The starting design is a 79-residue minibinder that rests its helices and a long loop against a largely hydrophobic surface of its target, a NUDIX domain-containing protein from Alphaproteobacteria. All structures and binding effects described here are computed, not measured.

Target sequence: MTERSPGGASGSPARSSDPRLDRETPLHPGTGSAAIIIVDGEYLLQLRDDKHGIFFPGHWGCFGGASDPGESPEQTLVRELGEELGLAPDPSRVRYFTAMEFDLTFAGLAPIRRYFYEVAIDPAVHAKLHLDEGAAMRLFGPEAILTASEPMTPYDGFALWLHINAKRLR

Starting binder sequence: MLTKEEKEKLIKFLKKFFKDFDFDDYDFSILSDEELKKVLRTHIKEFFKLLNKAKKDPEKFRKYANKYGVDADLLLEIF

Folding the sequences together gives this model.
Amino acid sequence: MTERSPGGASGSPARSSDPRLDRETPLHPGTGSAAIIIVDGEYLLQLRDDKHGIFFPGHWGCFGGASDPGESPEQTLVRELGEELGLAPDPSRVRYFTAMEFDLTFAGLAPIRRYFYEVAIDPAVHAKLHLDEGAAMRLFGPEAILTASEPMTPYDGFALWLHINAKRLR
Amino acid sequence: MLTKEEKEKLIKFLKKFFKDFDFDDYDFSILSDEELKKVLRTHIKEFFKLLNKAKKDPEKFRKYANKYGVDADLLLEIF
């Protein structure tokens, strides 16, 4: 066996994309997808709105979001890219990278699972995108990410760090 | 500087905190001490800062660190 499929696609209800977790309402494990979007060796990232009540406001991160009920991780990815960027990714340029589960149990919270996909797009495609969610988008070179020159969400920041270093660490 | 045992415990902690289903393919032992400390500071410390605001329970932090075989004081020294 040479290629790993993402696990079962059956997701919890829509609240899994909301980072403001109500401690009095139990959460089901969140499942979501994130796009490591690559344009000529740089990473296209989203600046989260700098507003009260969202998870890591004012931080850069990957495009993506929580799964809707019944979605596979890849279906989640395609839907979120359409909603956030107007991007319909070429399926031949989408590749599973990794899945991470973030252990928040010390805080009484369910783990959060996030599936990361490489999404390669040409500069011409990038030039036509429009941002429909978030405050801004920007291309980051690997060095800017590795030096933490801008605040990034720690989960997407770690996934990007891993992607940049993957050949060296494997 | 990190002892060999401390470095091994921090790598084990990193792997359990960011439970990646592909981690067996990666060799984190090749990271320098400074690279490993930077990964922990950049990506794990910020999670604890957010959750500490929400939970305010330093005893839970110590129990969590010890559960994963790493000394809480070592993590706090790095953070």

The binder's Leu14, Phe18, Phe23, Val39 and His43 gather around target Phe158. Early in the long loop, binder residues 19 to 22 hydrogen-bond to the target strand running from Tyr96 to Glu101. Further along, binder Tyr26, Phe28, Ile30 and Leu31 cover a patch around target Leu169. Binder Phe47, in the second helix, meets target Phe102, Leu104, Pro154 and Tyr155, while the third helix reaches target Asp103.

Is p.Phe23Pro/p.Tyr64Lys expected to strengthen, weaken or preserve binding to the target?

Weaken it, by this estimate, so the starting design remains the current lead. In the binder's loop, Phe23 lies against target Phe158, whereas proline finds no lasting partner. In the third helix, Tyr64 touches target Phe106 and hydrogen-bonds to the backbone of target Asp103, whereas lysine meets target Phe55 in an altered binding pose. Losing either aromatic ring could explain the decline.

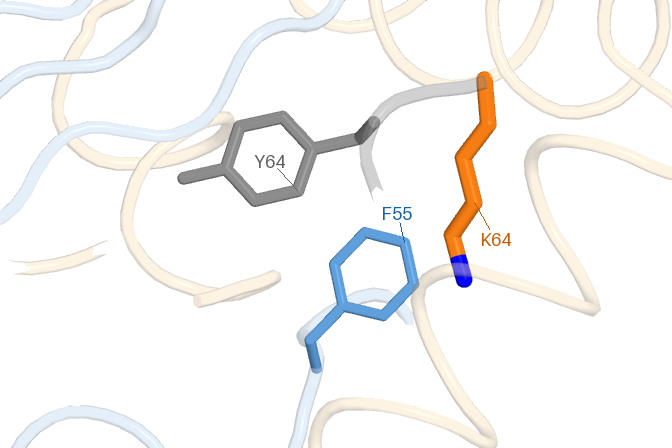
Binder p.Tyr64Lys, with the old binder laid onto the new pose, shows the old side chain in gray, the new in orange and target Phe55 in blue. In every panel, a dashed line is a polar contact in that particular model; the text follows the consensus of the predictions, so the two can differ.

True or false: the p.Glu46Asp mutant is predicted to outperform the current lead in binding the target.

False, the two are predicted to roughly tie, and the mutation is not kept. Binder Glu46, in the second helix, rests on target Pro154. Aspartate keeps the charge but is one carbon shorter and only grazes target Phe56. The proline contact seems to matter little here.

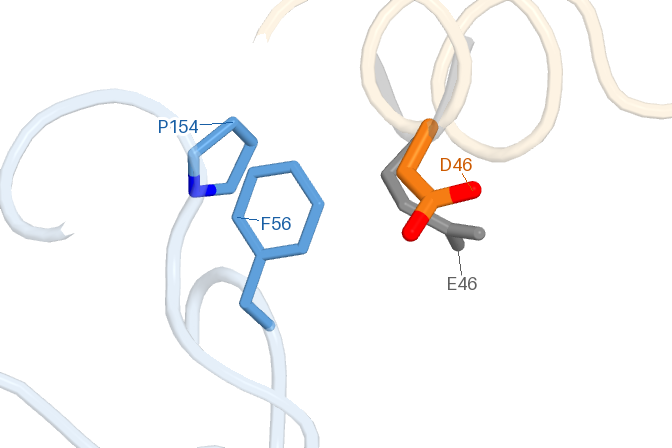
Binder p.Glu46Asp is shown with target Phe56 and Pro154.

What's the predicted effect of p.Leu31Lys/p.Tyr68Arg on binding?

Strongly negative, and the current lead stands. Binder Leu31, in the loop, nestles against target Trp161 and Leu169, and binder Tyr68, in the third helix, hydrogen-bonds to target Asp103. The mutant cannot be placed reliably on the target, so its contacts are unknown. A charged lysine plausibly suits that hydrophobic patch poorly, though the arginine may share the blame.

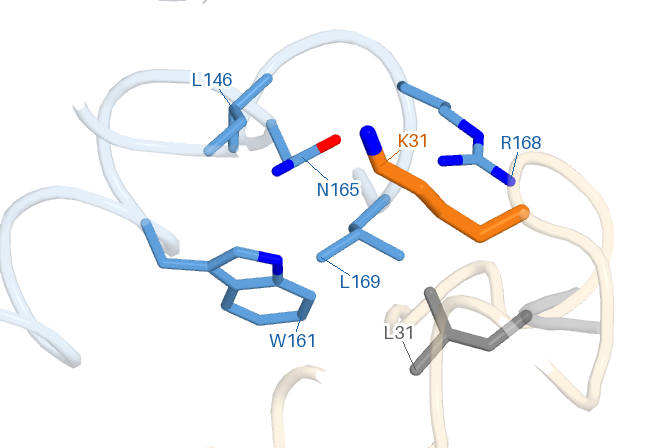
Binder p.Leu31Lys, laid onto the earlier design's pose, is shown with target Leu146, Trp161, Asn165, Arg168 and Leu169.

What is your best estimate: does p.Asp25Phe/p.Leu50Gln strengthen, weaken or preserve binding?

It roughly preserves it, by this estimate, and the pair is set aside. Binder loop position 25 only brushes target Leu169 and Arg170 with either side chain, so the new ring apparently has little to grip. In the second helix, glutamine at 50 trades leucine's contact with target Phe55 for the neighbouring Phe56.

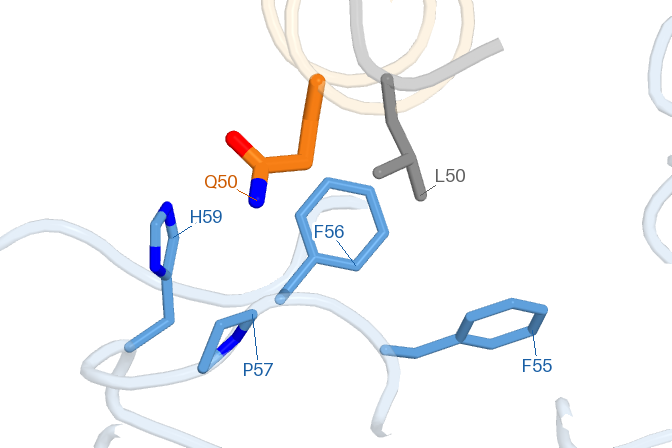
Binder p.Leu50Gln is shown with target Phe55, Phe56, Pro57 and His59.

True or false: p.Phe21Glu/p.Glu35Asp is expected to bind better than the current lead.

False, a near tie is expected, and neither mutation is kept. Binder Phe21, in the loop, leans on target Ala99 and Arg113. Glutamate retains the backbone hydrogen bond to Ala99, forms a salt bridge with Arg113 and hydrogen-bonds to target Tyr96, perhaps just making up for the lost ring. In the second helix, binder position 35 pairs with target Arg168 whichever acid it carries.

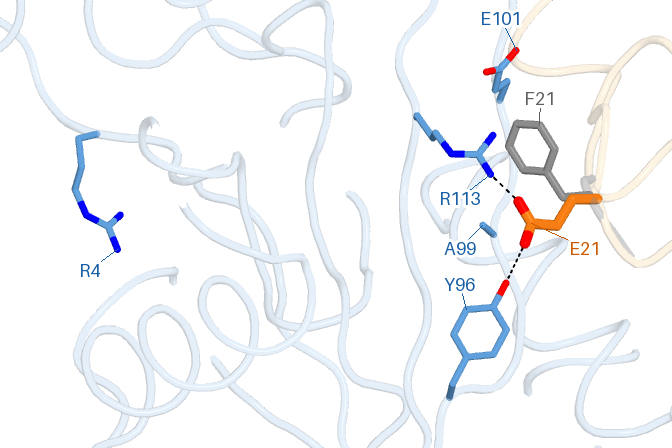
Binder p.Phe21Glu is shown with target Arg4, Tyr96, Ala99, Glu101 and Arg113.

What's the computed effect of p.Asp20Ser/p.Leu50Gln on binding?

Positive. This mutant becomes the current lead. In the binder's loop, Ser20 keeps aspartate's hydrogen bond to target Thr98, gives up contact with target Met100 and adds a hydrogen bond to the backbone of target Ala99. Binder position 50 again switches from target Phe55 to Phe56. A small, neutral hydroxyl may fit beside the strand better than a carboxylate. The earlier tie involving Gln50 points toward the serine, but neither mutation is tested alone.

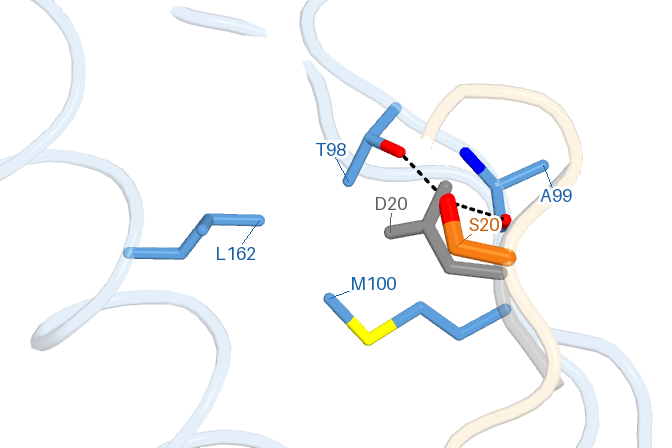
Binder p.Asp20Ser is shown with target Thr98, Ala99, Met100 and Leu162.

Would you expect p.Phe18Ile to strengthen, weaken or preserve binding?

Strengthen it, by this estimate, and the mutation joins the current lead. At the start of the binder's loop, isoleucine still touches target Phe102 and Phe158 but exchanges Pro154 for Met100. Next door, binder Phe17 gains a backbone hydrogen bond with target Asp103 and settles against that residue and target Phe106. The smaller, branched side chain may let this stretch seat better, outweighing contacts lost elsewhere, such as that of binder Phe21 with target Arg113.

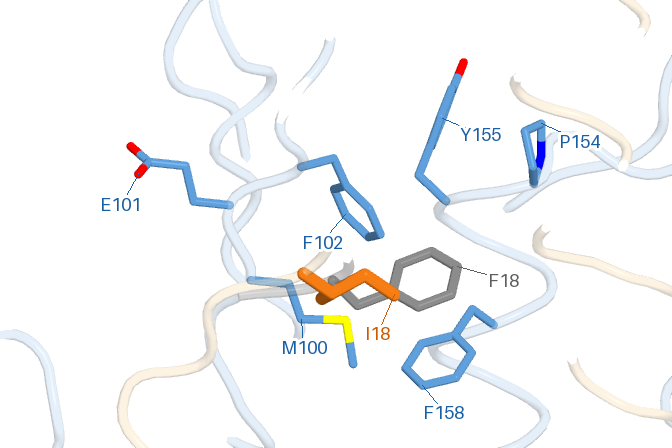
Binder p.Phe18Ile is shown with target Met100, Phe102, Pro154 and Phe158.

True or false: the p.Phe17Val mutant would beat the current lead in modelled binding.

False, it is predicted to underperform and is dropped. Valine, in the binder's first helix, keeps the backbone hydrogen bond to target Asp103 but loses the ring's packing against target Asp103 and Phe106, probably because it is too short. Some second-helix contacts also disappear, including that of binder Ile44 with target Phe158.

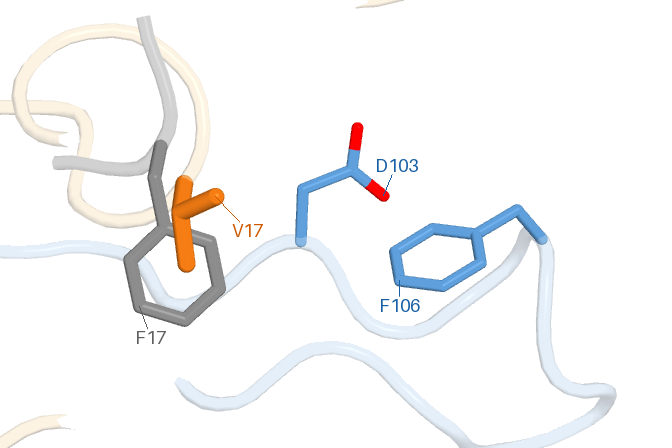
Binder p.Phe17Val is shown with target Asp103 and Phe106.

What's the predicted effect of p.Lys9Glu/p.Leu51Phe on binding?

Positive. Both mutations pass into the current lead. Binder Leu51, in the second helix, by now touches target Phe55, Phe56, Leu104, Phe106 and Leu109. Phenylalanine lets go of Phe56 and Leu104 and picks up target Ala107, and its ring may suit this aromatic patch. Binder position 9, in the first helix, has no persistent target contact before or after, but its charge reversal could act indirectly, so the credit cannot be assigned.

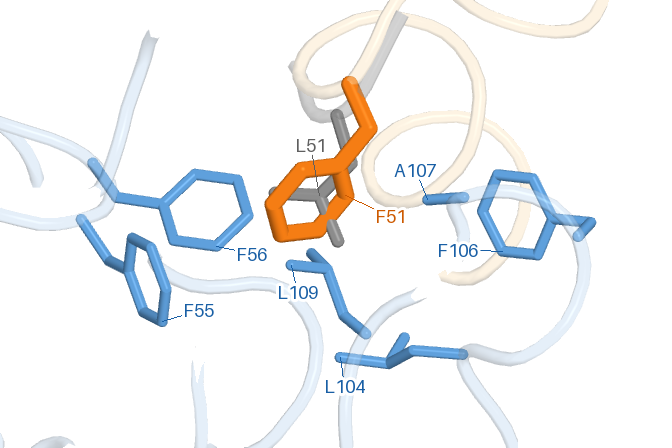
Binder p.Leu51Phe is shown with target Phe55, Phe56, Leu104, Phe106, Ala107 and Leu109.

Could you estimate whether p.Ile18Lys/p.Ser20Asn strengthens, weakens or preserves binding?

It weakens it greatly, by this estimate, and both mutations are discarded. Binder Lys18 abandons isoleucine's hydrophobic partners, target Met100, Phe102 and Phe158, and merely skims target Glu101. Binder Asn20 loses serine's hydrogen bonds to target Thr98 and Ala99, and binder Phe17 comes away from target Asp103. Together, the charge and the larger polar group appear to loosen the loop from the strand.

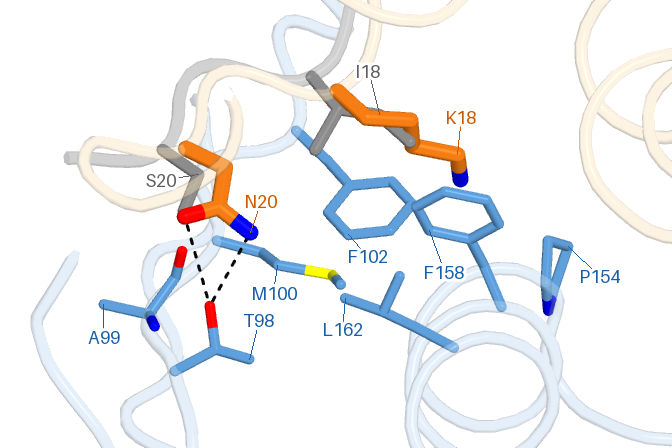
Binder p.Ile18Lys/p.Ser20Asn is shown with target Thr98, Ala99, Met100, Phe102 and Phe158.

True or false: p.Phe21Glu alone is predicted to bind better than the current lead.

False, the two are predicted to be about level, and phenylalanine stays. In this design, binder Phe21 hardly reaches target Ala99, and glutamate holds no stable contact, not even its earlier salt bridge with target Arg113. This loop side chain now seems peripheral.

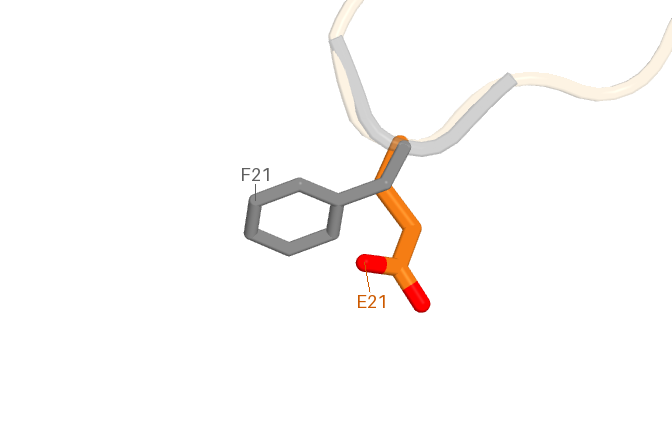
Binder p.Phe21Glu is shown with no target residue near enough to draw.

What's the modelled effect on binding of making p.Phe17Val in the current lead?

Negative, so Phe17 is retained. As before, binder Val17 preserves the backbone bond to target Asp103 while losing the packing on target Asp103 and Phe106. Binder Phe47 and Gln50 now reach Phe106, but apparently cannot make up for the missing ring.

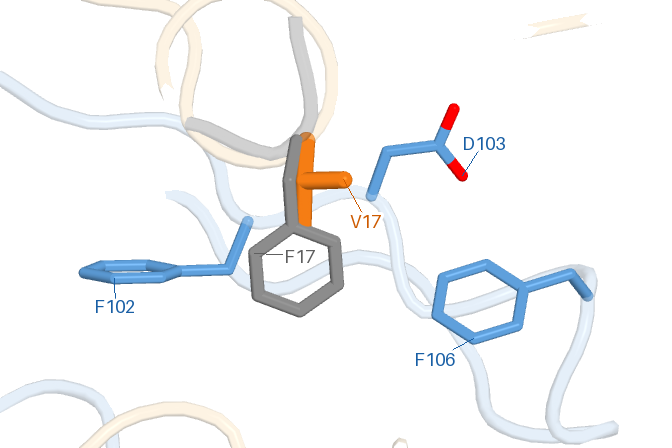
Binder p.Phe17Val is shown with target Phe102, Asp103 and Phe106.

By your best estimate, does p.Glu46Trp strengthen, weaken or preserve binding?

It weakens it, according to the prediction, and is not adopted. Binder Glu46, in the second helix, now hydrogen-bonds to target His59 as well as touching target Pro154. Tryptophan keeps Pro154 and adds target Phe56 but forfeits the hydrogen bond, while binder Lys38 and Thr42 leave target Thr147. Since the smaller aspartate is tolerated in the starting design, the trouble may be added bulk or lost charge.

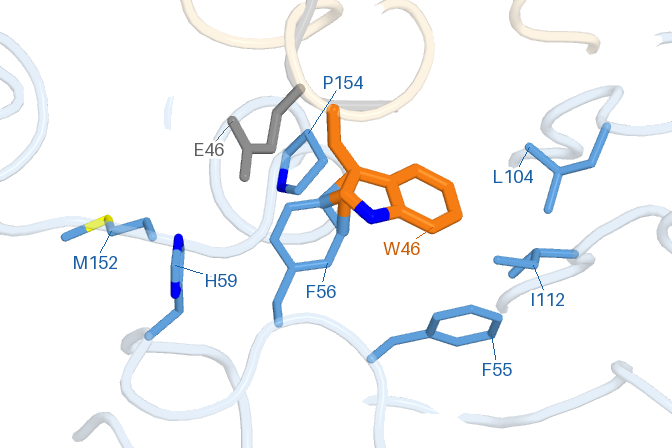
Binder p.Glu46Trp is shown with target Phe55, Phe56, His59 and Pro154.

True or false: p.Phe17Tyr/p.Ile18Phe would outdo the current lead in computed binding.

False, it is expected to fall short, and the current lead is unchanged. Binder Tyr17 makes only glancing contact with target Glu101 and Asp103, losing the backbone bond and the packing on target Phe106. Binder Phe18 holds target Phe102 and Phe158 but not Met100. Undoing the earlier gain at position 18 could be enough to explain this, so tyrosine's own effect is uncertain.

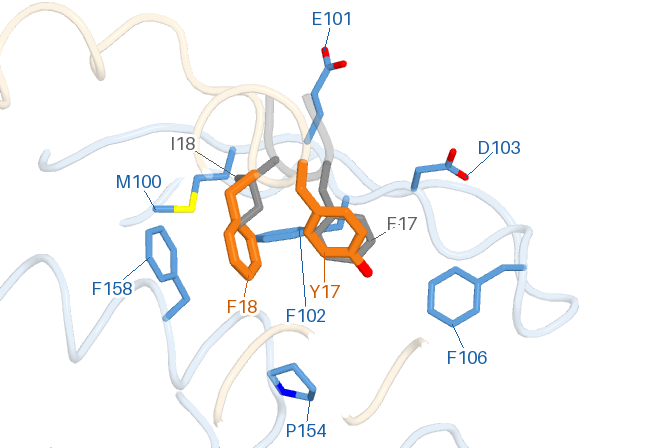
Binder p.Phe17Tyr/p.Ile18Phe is shown with target Met100, Glu101, Phe102, Asp103, Phe106 and Phe158.

What effect is p.Ile44Phe/p.Tyr68Ser predicted to have on binding?

A strongly negative one, and neither mutation is carried forward. Binder Ile44, in the second helix, sits against target Phe158, yet the larger phenylalanine finds no consistent contact, perhaps because it cannot fit the same space. In the third helix, binder Ser68 lacks tyrosine's reach, and the hydrogen bond to target Asp103 is lost. Either change, or both, may be responsible.

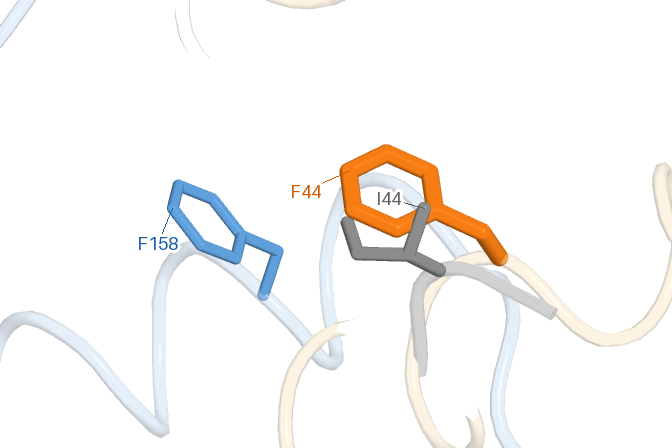
Binder p.Ile44Phe is shown with target Phe158.

The best design overall carries p.Lys9Glu/p.Phe18Ile/p.Asp20Ser/p.Leu50Gln/p.Leu51Phe. It is predicted to bind far better than the starting design, through a confidently modelled interface.

Final binder sequence: MLTKEEKEELIKFLKKFIKSFDFDDYDFSILSDEELKKVLRTHIKEFFKQFNKAKKDPEKFRKYANKYGVDADLLLEIF

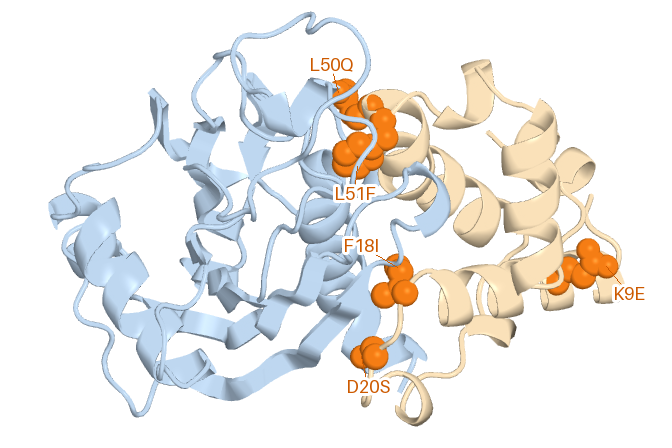
The whole final complex shows the target in pale blue, the binder in pale orange and the side chains that differ from the start as orange spheres.

Against this target, the predictions favor well-fitted hydrophobic side chains bordered by hydrogen bonds along the exposed strand. The clearest binder preferences, each tested alone, are isoleucine over phenylalanine at 18, facing target Met100, Phe102 and Phe158, and phenylalanine over valine at 17, facing target Asp103 and Phe106. Paired mutations suggest a small hydroxyl at binder position 20, beside target Thr98 and Ala99, and an aromatic ring at 51, near target Phe55 and Phe106.

The modelled interface also rests on binder Phe23, Val39, His43 and Ile44 around target Phe158, binder Tyr26, Phe28 and Leu31 around target Leu169, binder Phe47 beside target Tyr155, and binder Tyr64 and Tyr68 at target Asp103, though none of these is mutated alone. Binder positions 21, 25 and 35 appear to tolerate the replacements tried.

The predictions disfavor tryptophan at binder position 46 and, on the less certain evidence of pairs, lysine at hydrophobic positions 18 and 31, asparagine at 20, proline at 23, phenylalanine at 44 and removal of the third helix's tyrosines. Even on this aromatic surface, they favor a side chain that fits over one that is simply larger.